# Side-chain swaps in a nanobody designed against ArdA

The target was the antirestriction protein ArdA from Weeksellaceae.

Target sequence: MLYIDCFGISDLNEVIDRINECYVGEYSDDETFVQSLLEETGDIPQNMPSYICIDWESTARNVMYDYSTSNNHYFRSF

Starting nanobody (VHH), numbered sequentially along the chain: EVQLVESGGGLVQPGGSLRLSCAASGGTSRNNNRGWFRQAPGKEREFVAAILVLSGLIAYADSVKGRFTISADNSKNTAYLQMNSLKPEDTAVYYCAKGSLFEPDDWGQGTLVTVSS

In silico complex, binder last:
Amino acid sequence: MLYIDCFGISDLNEVIDRINECYVGEYSDDETFVQSLLEETGDIPQNMPSYICIDWESTARNVMYDYSTSNNHYFRSF
Amino acid sequence: EVQLVESGGGLVQPGGSLRLSCAASGGTSRNNNRGWFRQAPGKEREFVAAILVLSGLIAYADSVKGRFTISADNSKNTAYLQMNSLKPEDTAVYYCAKGSLFEPDDWGQGTLVTVSS
């Protein structure tokens, strides 16, 4: 279904392998996904001064270049 | 050895716009984070904006959020700061920086931005 259309794959075994390699999780929107991702990877600096504001809209746009989403499910692109 | 050269500073009226550029040359660095800092007369150098190239993170000082936009063109090894809706308070020497977000390793010579009627 969705995974076959996105990856152009008709072999069920290959689809399962792609899911195991690519699937990240379910999130309500791109910014929520990206914030969770950067927190898990440690890419958000600790002790950030309060006068510094992360631009989550622009940050999410940058990060999502490397990811795909469908129906709130997020996948790493290859 | 990394060299950073800023350009684009000048005199502009309040409400105006300027685009600063920071070209990097020399050395190889795995960390291509770029930042802009500024220093007004009699004040300490302060953070303005940063782009962390590997993570994609973009951050701004609260005082410039919504008016300034940082970007990078990796093919030209150049970072940009688009400054819109400029105010007299934005008058400062603007420095390009490379390295860690809050304690950069490398600095440019600076470019003067004057916002005045």

All structures and outcomes reported here were predicted by modelling, and none was verified by experiment.

## p.Leu54Arg

Leu54, in the nanobody's CDR2, had no consistent contact with the target and was swapped for arginine. Predicted affinity was essentially unchanged, and the starting design remained the parent sequence. Arg54 formed a salt bridge with target Asp43, but the attraction may only have repaid the cost of desolvating the charges and ordering a flexible side chain.

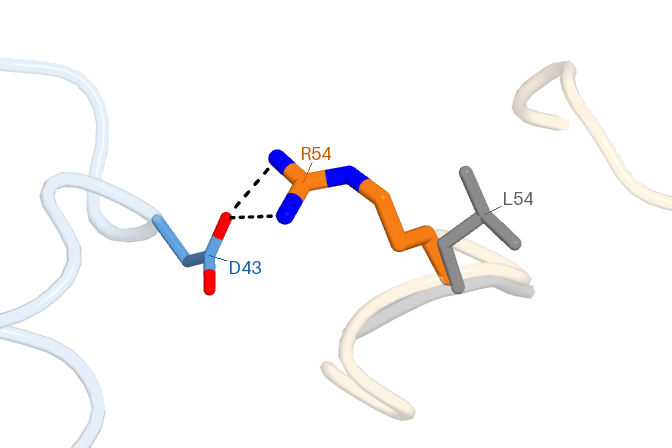
The p.Leu54Arg swap, with the old side chain in gray, the new one in orange and target Asp43 in blue. Dashes in these pictures mark polar contacts in a single prediction; the text goes by what most predictions agree on, which may be fewer bonds.

## p.Ser55Arg + p.Ile58Asn

In CDR2, Ser55 rested against target Asp43. Ile58 lay against target Asp55, shared a backbone-to-backbone hydrogen bond with it, and made another backbone hydrogen bond to target Thr59. With arginine and asparagine in their places, the modelled interaction got weaker. The variant could not be placed reliably on the target, so no contacts were available to show which swap was responsible.

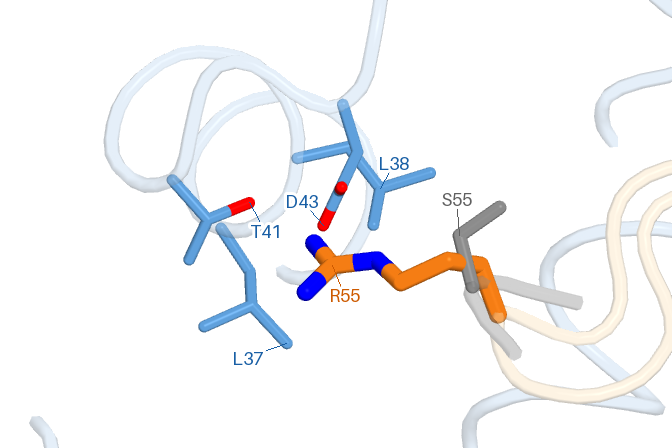
The p.Ser55Arg swap, superimposed on the parent pose beside target Leu37, Leu38, Thr41 and Asp43.

## p.Ile58Thr

Binder Ile58, the partner of target Asp55 and Thr59, was changed on its own to threonine. Predicted affinity fell, and no dependable binding mode emerged. Threonine retains the backbone groups and β-branching of isoleucine, which suggested that the larger, nonpolar side chain itself helped to seat this segment.

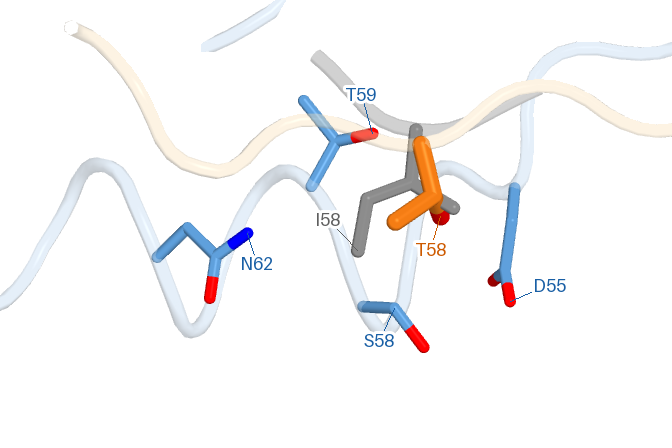
The p.Ile58Thr swap, overlaid on the parent pose with target Asp55, Ser58, Thr59 and Asn62.

## p.Leu54Arg + p.Ser100Glu

Arginine at binder position 54 was combined with glutamate in place of CDR3 Ser100. Neither original residue touched the target consistently. The variant was superior by the score and became the parent sequence.

Neither new residue made a lasting target contact, and the earlier salt bridge was absent, although binder Ile58 gained a contact with target Ser58. Because Arg54 alone had been neutral, the gain probably involved Glu100, by itself or together with Arg54. The contacts did not reveal how.

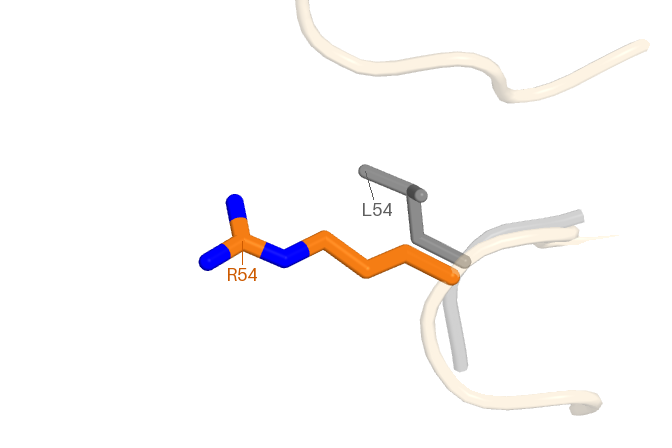
The p.Leu54Arg swap, with no target residue near enough to be drawn.

## p.Leu52His + p.Ser55Met

CDR2 Leu52, which grazed target Asp43, became histidine, and Ser55, which sat against the same residue, became methionine. The modelled interaction got much weaker. No trustworthy arrangement of the complex was obtained. A polar ring at position 52 or a long side chain at 55 might have disturbed the loop, but the two effects could not be separated.

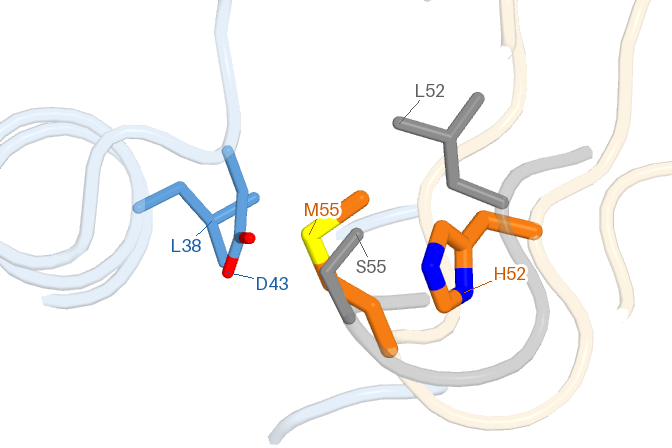
The p.Leu52His + p.Ser55Met swaps near target Leu38 and Asp43.

## p.Ser55Trp

Tryptophan replaced binder Ser55, the small residue adjoining target Asp43. Predicted affinity fell sharply, and the nanobody's position became uncertain. The indole ring was probably too bulky for the space beside target Leu38 and Asp43.

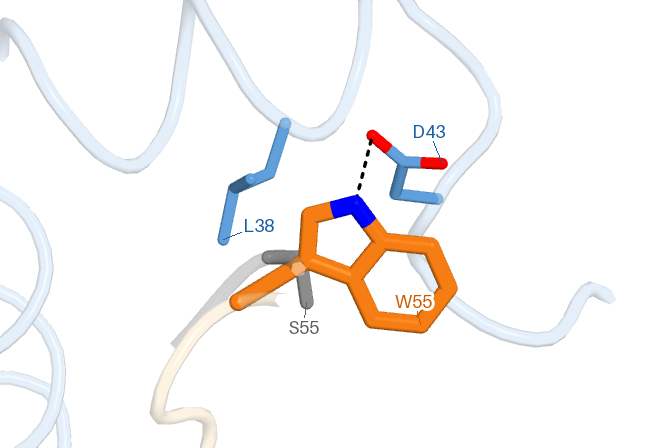
The p.Ser55Trp swap beside target Leu38 and Asp43.

## p.Ser55Ala + p.Leu57His

Binder Ser55, next to target Asp43, was trimmed to alanine. Histidine replaced CDR2 Leu57, which nestled among target Leu38, Pro45, Ile54 and Thr59. By the score, this variant was far inferior, and it yielded no reliable complex. A polar imidazole plausibly suited that largely nonpolar patch poorly, although loss of the serine hydroxyl could also have contributed.

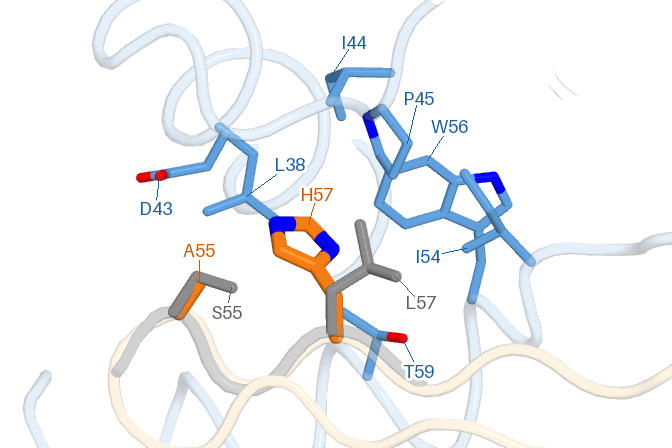
The p.Ser55Ala + p.Leu57His swaps, placed on the parent pose among target residues including Leu38, Asp43, Pro45, Ile54 and Thr59.

## p.Ser55Val

Binder Ser55, still in contact with target Asp43, was swapped for valine. Predicted affinity rose, and Val55 joined Arg54 and Glu100 in the parent sequence.

Valine kept the Asp43 contact and also reached Leu38 on a target helix, while the contact between binder Ile58 and target Ser58 was lost. Its compact, branched side chain probably covered nonpolar surface that serine could not, without demanding the room that tryptophan needed.

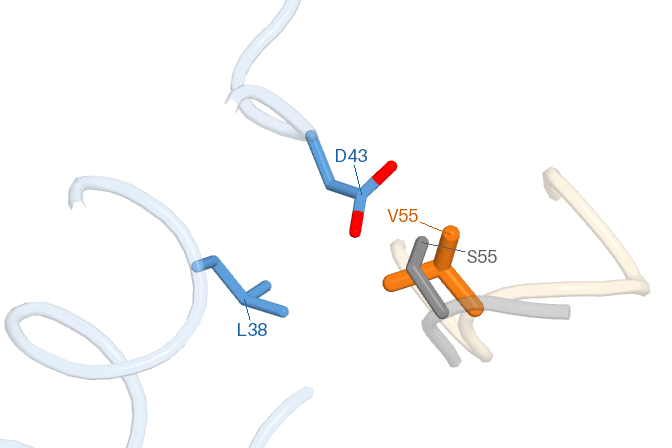
The p.Ser55Val swap with target Leu38 and Asp43.

## p.Leu57Phe

In this parent, binder Leu57 touched target Pro45, Ile54 and Thr59. When it was changed to phenylalanine, the modelled interaction became far weaker, and no well-defined pose remained. Both residues are hydrophobic, so the site appeared to select for size and shape as well, accommodating a branched aliphatic group better than a broad, rigid ring.

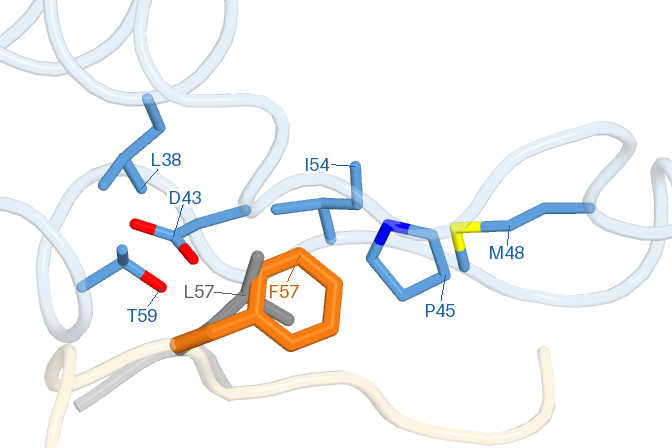
The p.Leu57Phe swap amid target Leu38, Asp43, Pro45, Met48, Ile54 and Thr59.

## p.Ile58Arg

Arginine was introduced at binder Ile58, whose backbone bonded to target Asp55 and Thr59. A large fall in predicted affinity followed. The model gave no secure placement, and thus no evidence of a salt bridge to the nearby aspartate. As with threonine, losing the nonpolar bulk of isoleucine may have unsettled the backbone pairing.

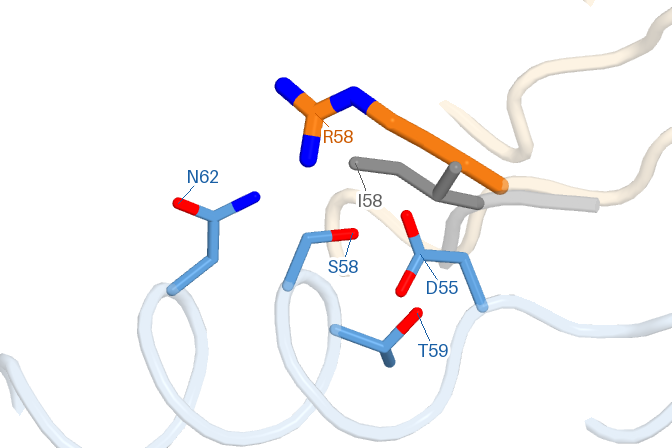
The p.Ile58Arg swap near target Asp55, Ser58, Thr59 and Asn62.

## p.Gly56Ser + p.Ile58Leu

CDR2 Gly56, which hydrogen-bonded through its backbone to target Asn62, became serine. Binder Ile58, alongside target Asp55 and Thr59, became leucine. The pair proved markedly inferior by the score and left the binding geometry unresolved. Glycine may have allowed a turn that serine strained, or the β-branching of isoleucine may have favored an extended backbone. Neither swap was tested alone.

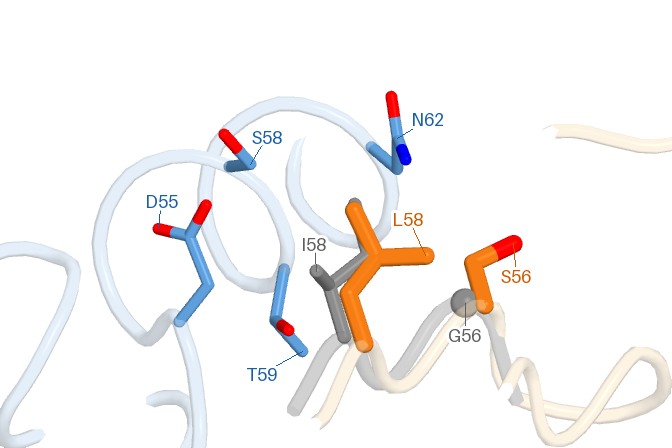
The p.Gly56Ser + p.Ile58Leu swaps with target Asp55, Ser58, Thr59 and Asn62.

## p.Leu101Met + p.Phe102Leu

In CDR3, Leu101 contacted target Pro45, and Phe102 lay across target Met48, Pro49 and Ile52. They were swapped for methionine and leucine, respectively. The modelled interaction got stronger, and both swaps were carried into the parent sequence.

Met101 touched target Met48 as well as Pro45, whereas Leu102 retained only Pro49. A flexible methionine with a smaller neighbor may have followed the contour of this nonpolar target loop more closely, but the benefit could be assigned only to the pair.

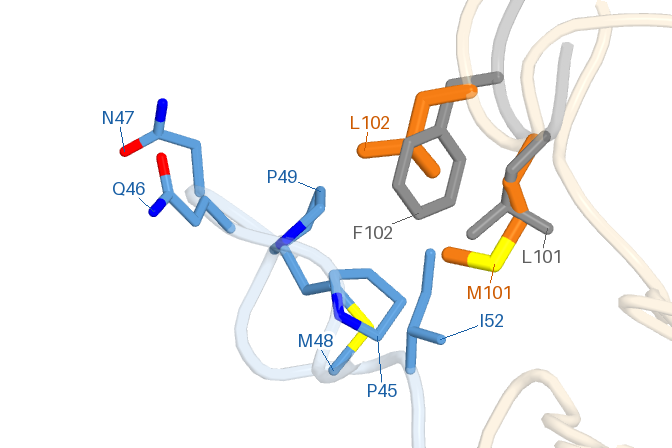
The p.Leu101Met + p.Phe102Leu swaps beside target Pro45, Gln46, Asn47, Met48, Pro49 and Ile52.

## p.Val55Gln + p.Ala59Val

Glutamine replaced binder Val55, which contacted target Leu38 and Asp43. Valine replaced CDR2 Ala59, which only skimmed the target strand and its edge from Ile52 to Asp55. Predicted affinity dropped steeply, and the complex could not be modelled with confidence. Glutamine may have compromised the nonpolar contact with Leu38, and added bulk at position 59 may have pushed the paired backbones apart.

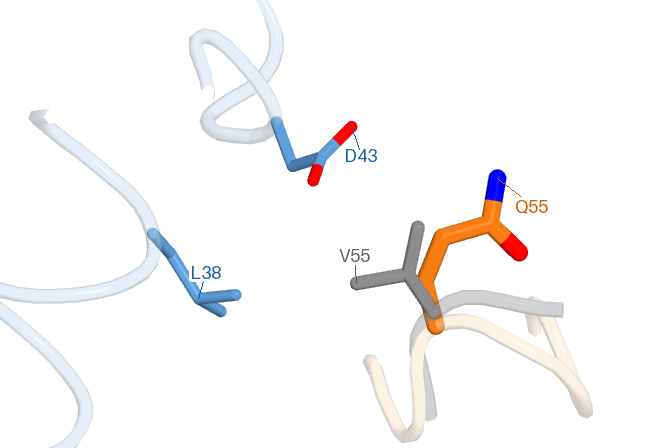
The p.Val55Gln swap, superimposed on the parent pose with target Leu38 and Asp43.

## p.Val55Glu + p.Leu102Phe

Binder Val55, against target Leu38 and Asp43, became glutamate, while Leu102, against target Pro49, reverted to phenylalanine. The result was far inferior to the parent sequence by the score.

Glu55 lost the Leu38 contact and brought its negative charge close to that of Asp43. Phe102 regained target Met48 and Ile52, but binder Met101 no longer reached Met48. Charge repulsion was a likely cost, possibly compounded by competition between the CDR3 residues for the same surface.

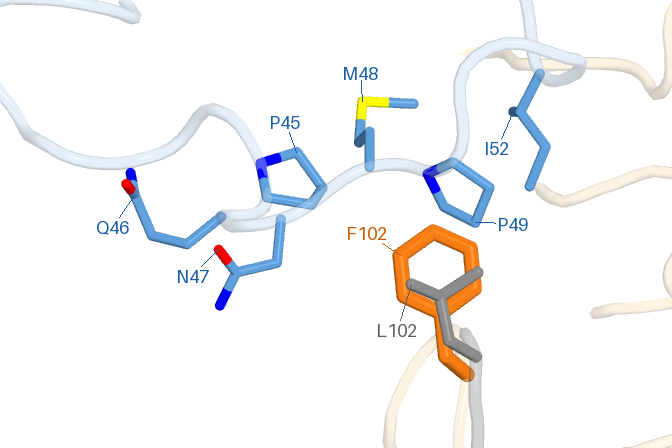
The p.Leu102Phe swap near target residues including Pro45, Met48, Pro49 and Ile52.

## p.Leu57Asn + p.Met101Leu

Binder Leu57, now surrounded by target Ile44, Pro45, Ile54 and Thr59, was changed to asparagine. Met101, on target Pro45 and Met48, returned to leucine. The modelled interaction weakened greatly, with no credible pose to inspect. Earlier parents had tolerated Leu101, so a polar amide in the hydrophobic site at position 57 seemed the likelier cause, although it was not isolated.

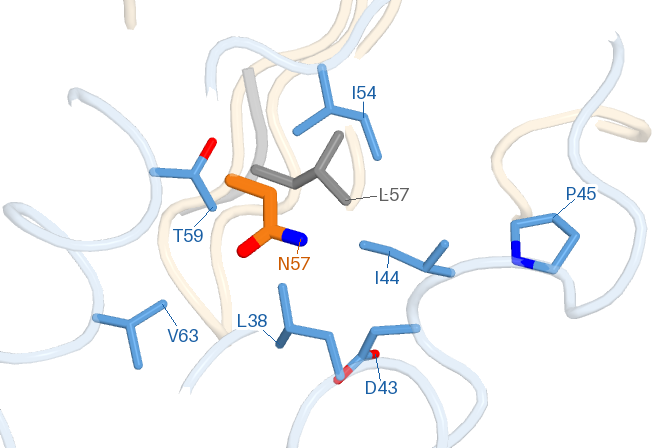
The p.Leu57Asn swap among target Leu38, Asp43, Ile44, Pro45, Ile54, Thr59 and Val63.

## p.Val55His + p.Met101Trp

Histidine took the place of binder Val55, at target Leu38 and Asp43, and tryptophan that of Met101, at target Pro45 and Met48. Predicted affinity fell substantially.

The nanobody shifted on the target. His55 touched target Leu38 and Thr41, Trp101 reached target Pro45, Met48 and Ile52, and binder Leu102 lost its contact with Pro49. The larger rings apparently found new contacts at the expense of the overall fit.

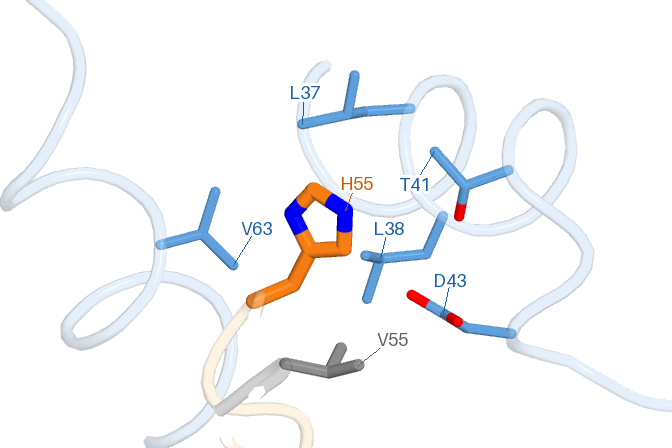
The p.Val55His swap with target Leu37, Leu38, Thr41, Asp43 and Val63.

## p.Gly56Thr + p.Ala59Leu

Binder Gly56, hydrogen-bonded to target Asn62, was swapped for threonine, and Ala59, lightly brushing target Ile52 to Asp55, for leucine. This combination gave a much weaker modelled interaction.

Thr56 leaned on Asn62 without the backbone hydrogen bond, and Leu59 contacted target Met48, Ile52 and Ile54. The added hydrophobic contact may have failed to offset the missing bond, or may itself have crowded the interface.

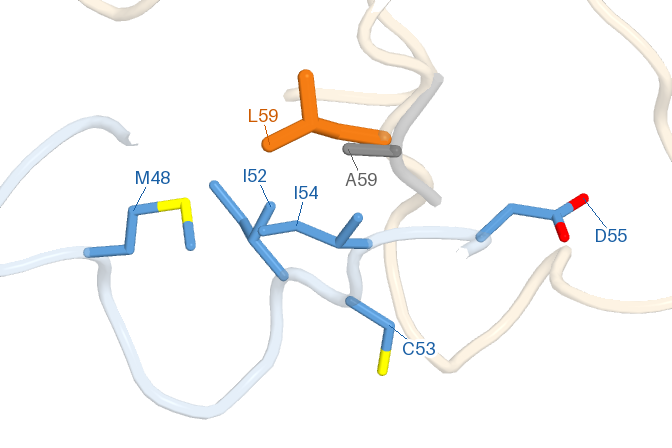
The p.Ala59Leu swap beside target Met48, Ile52, Cys53, Ile54 and Asp55.

## p.Leu52Lys + p.Val55Ser

Binder Leu52, in marginal contact with target Pro45, became lysine, and Val55, on target Leu38 and Asp43, reverted to serine. Predicted affinity fell far below that of the parent, and no reliable orientation was found. The reversion presumably surrendered the benefit of valine. However, earlier designs with Ser55 had adopted a defined pose, which suggested an additional cost from a charge at position 52.

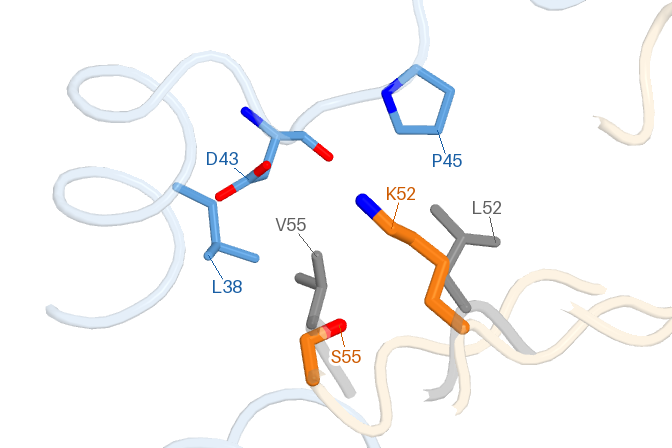
The p.Leu52Lys + p.Val55Ser swaps, overlaid on the parent pose with target Leu38, Asp43 and Pro45.

## p.Leu54Arg + p.Ser55Val + p.Ser100Glu + p.Leu101Met + p.Phe102Leu

The best design carried these five swaps. It was far superior to the starting nanobody by the score, although its interface was predicted with only moderate confidence.

Final sequence: EVQLVESGGGLVQPGGSLRLSCAASGGTSRNNNRGWFRQAPGKEREFVAAILVRVGLIAYADSVKGRFTISADNSKNTAYLQMNSLKPEDTAVYYCAKGEMLEPDDWGQGTLVTVSS

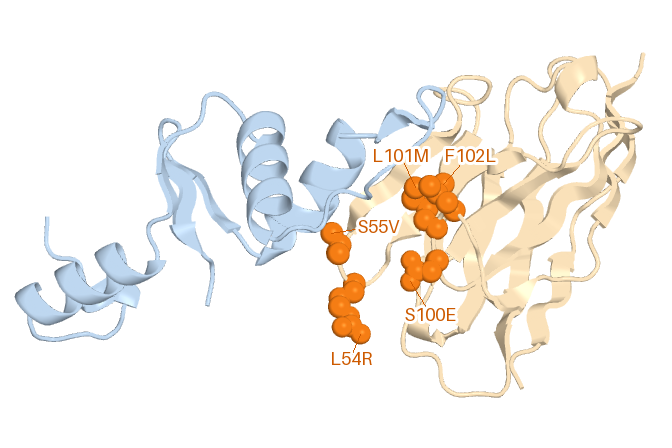
The whole final complex, with ArdA in pale blue, the nanobody in pale orange and the side chains that differ from the start as orange spheres.

The predictions favored a binder that paired its backbone with the target segment from Tyr51 to Asp55. Binder Ile58 and framework residues Tyr60 and Asp62 bonded to target Asp55, Cys53 and Tyr51, respectively, while framework Phe47 and Lys65 rested on target Ile52 and Cys53. These framework positions were never varied.

In CDR2, the preferred side chains were a compact nonpolar valine at 55, reaching target Leu38, a leucine at 57 for the patch around target Pro45 and Ile54, and an isoleucine at 58. Binder Gly56, with its bond to target Asn62, was best retained, as were Leu52 and the small Ala59, although these were changed only in double swaps. In CDR3, Met101 with Leu102 suited the target loop from Pro45 to Pro49. Binder Arg54 with Glu100 was also favored, without steady target contact.

The predictions argued against rings at binder positions 55 and 57, a negative charge facing target Asp43, polar replacements at 57 and 58, and added bulk at 56 and 59, with several of these inferences resting on paired swaps. Overall, they favored modest, closely fitting nonpolar side chains around intact backbone hydrogen bonds.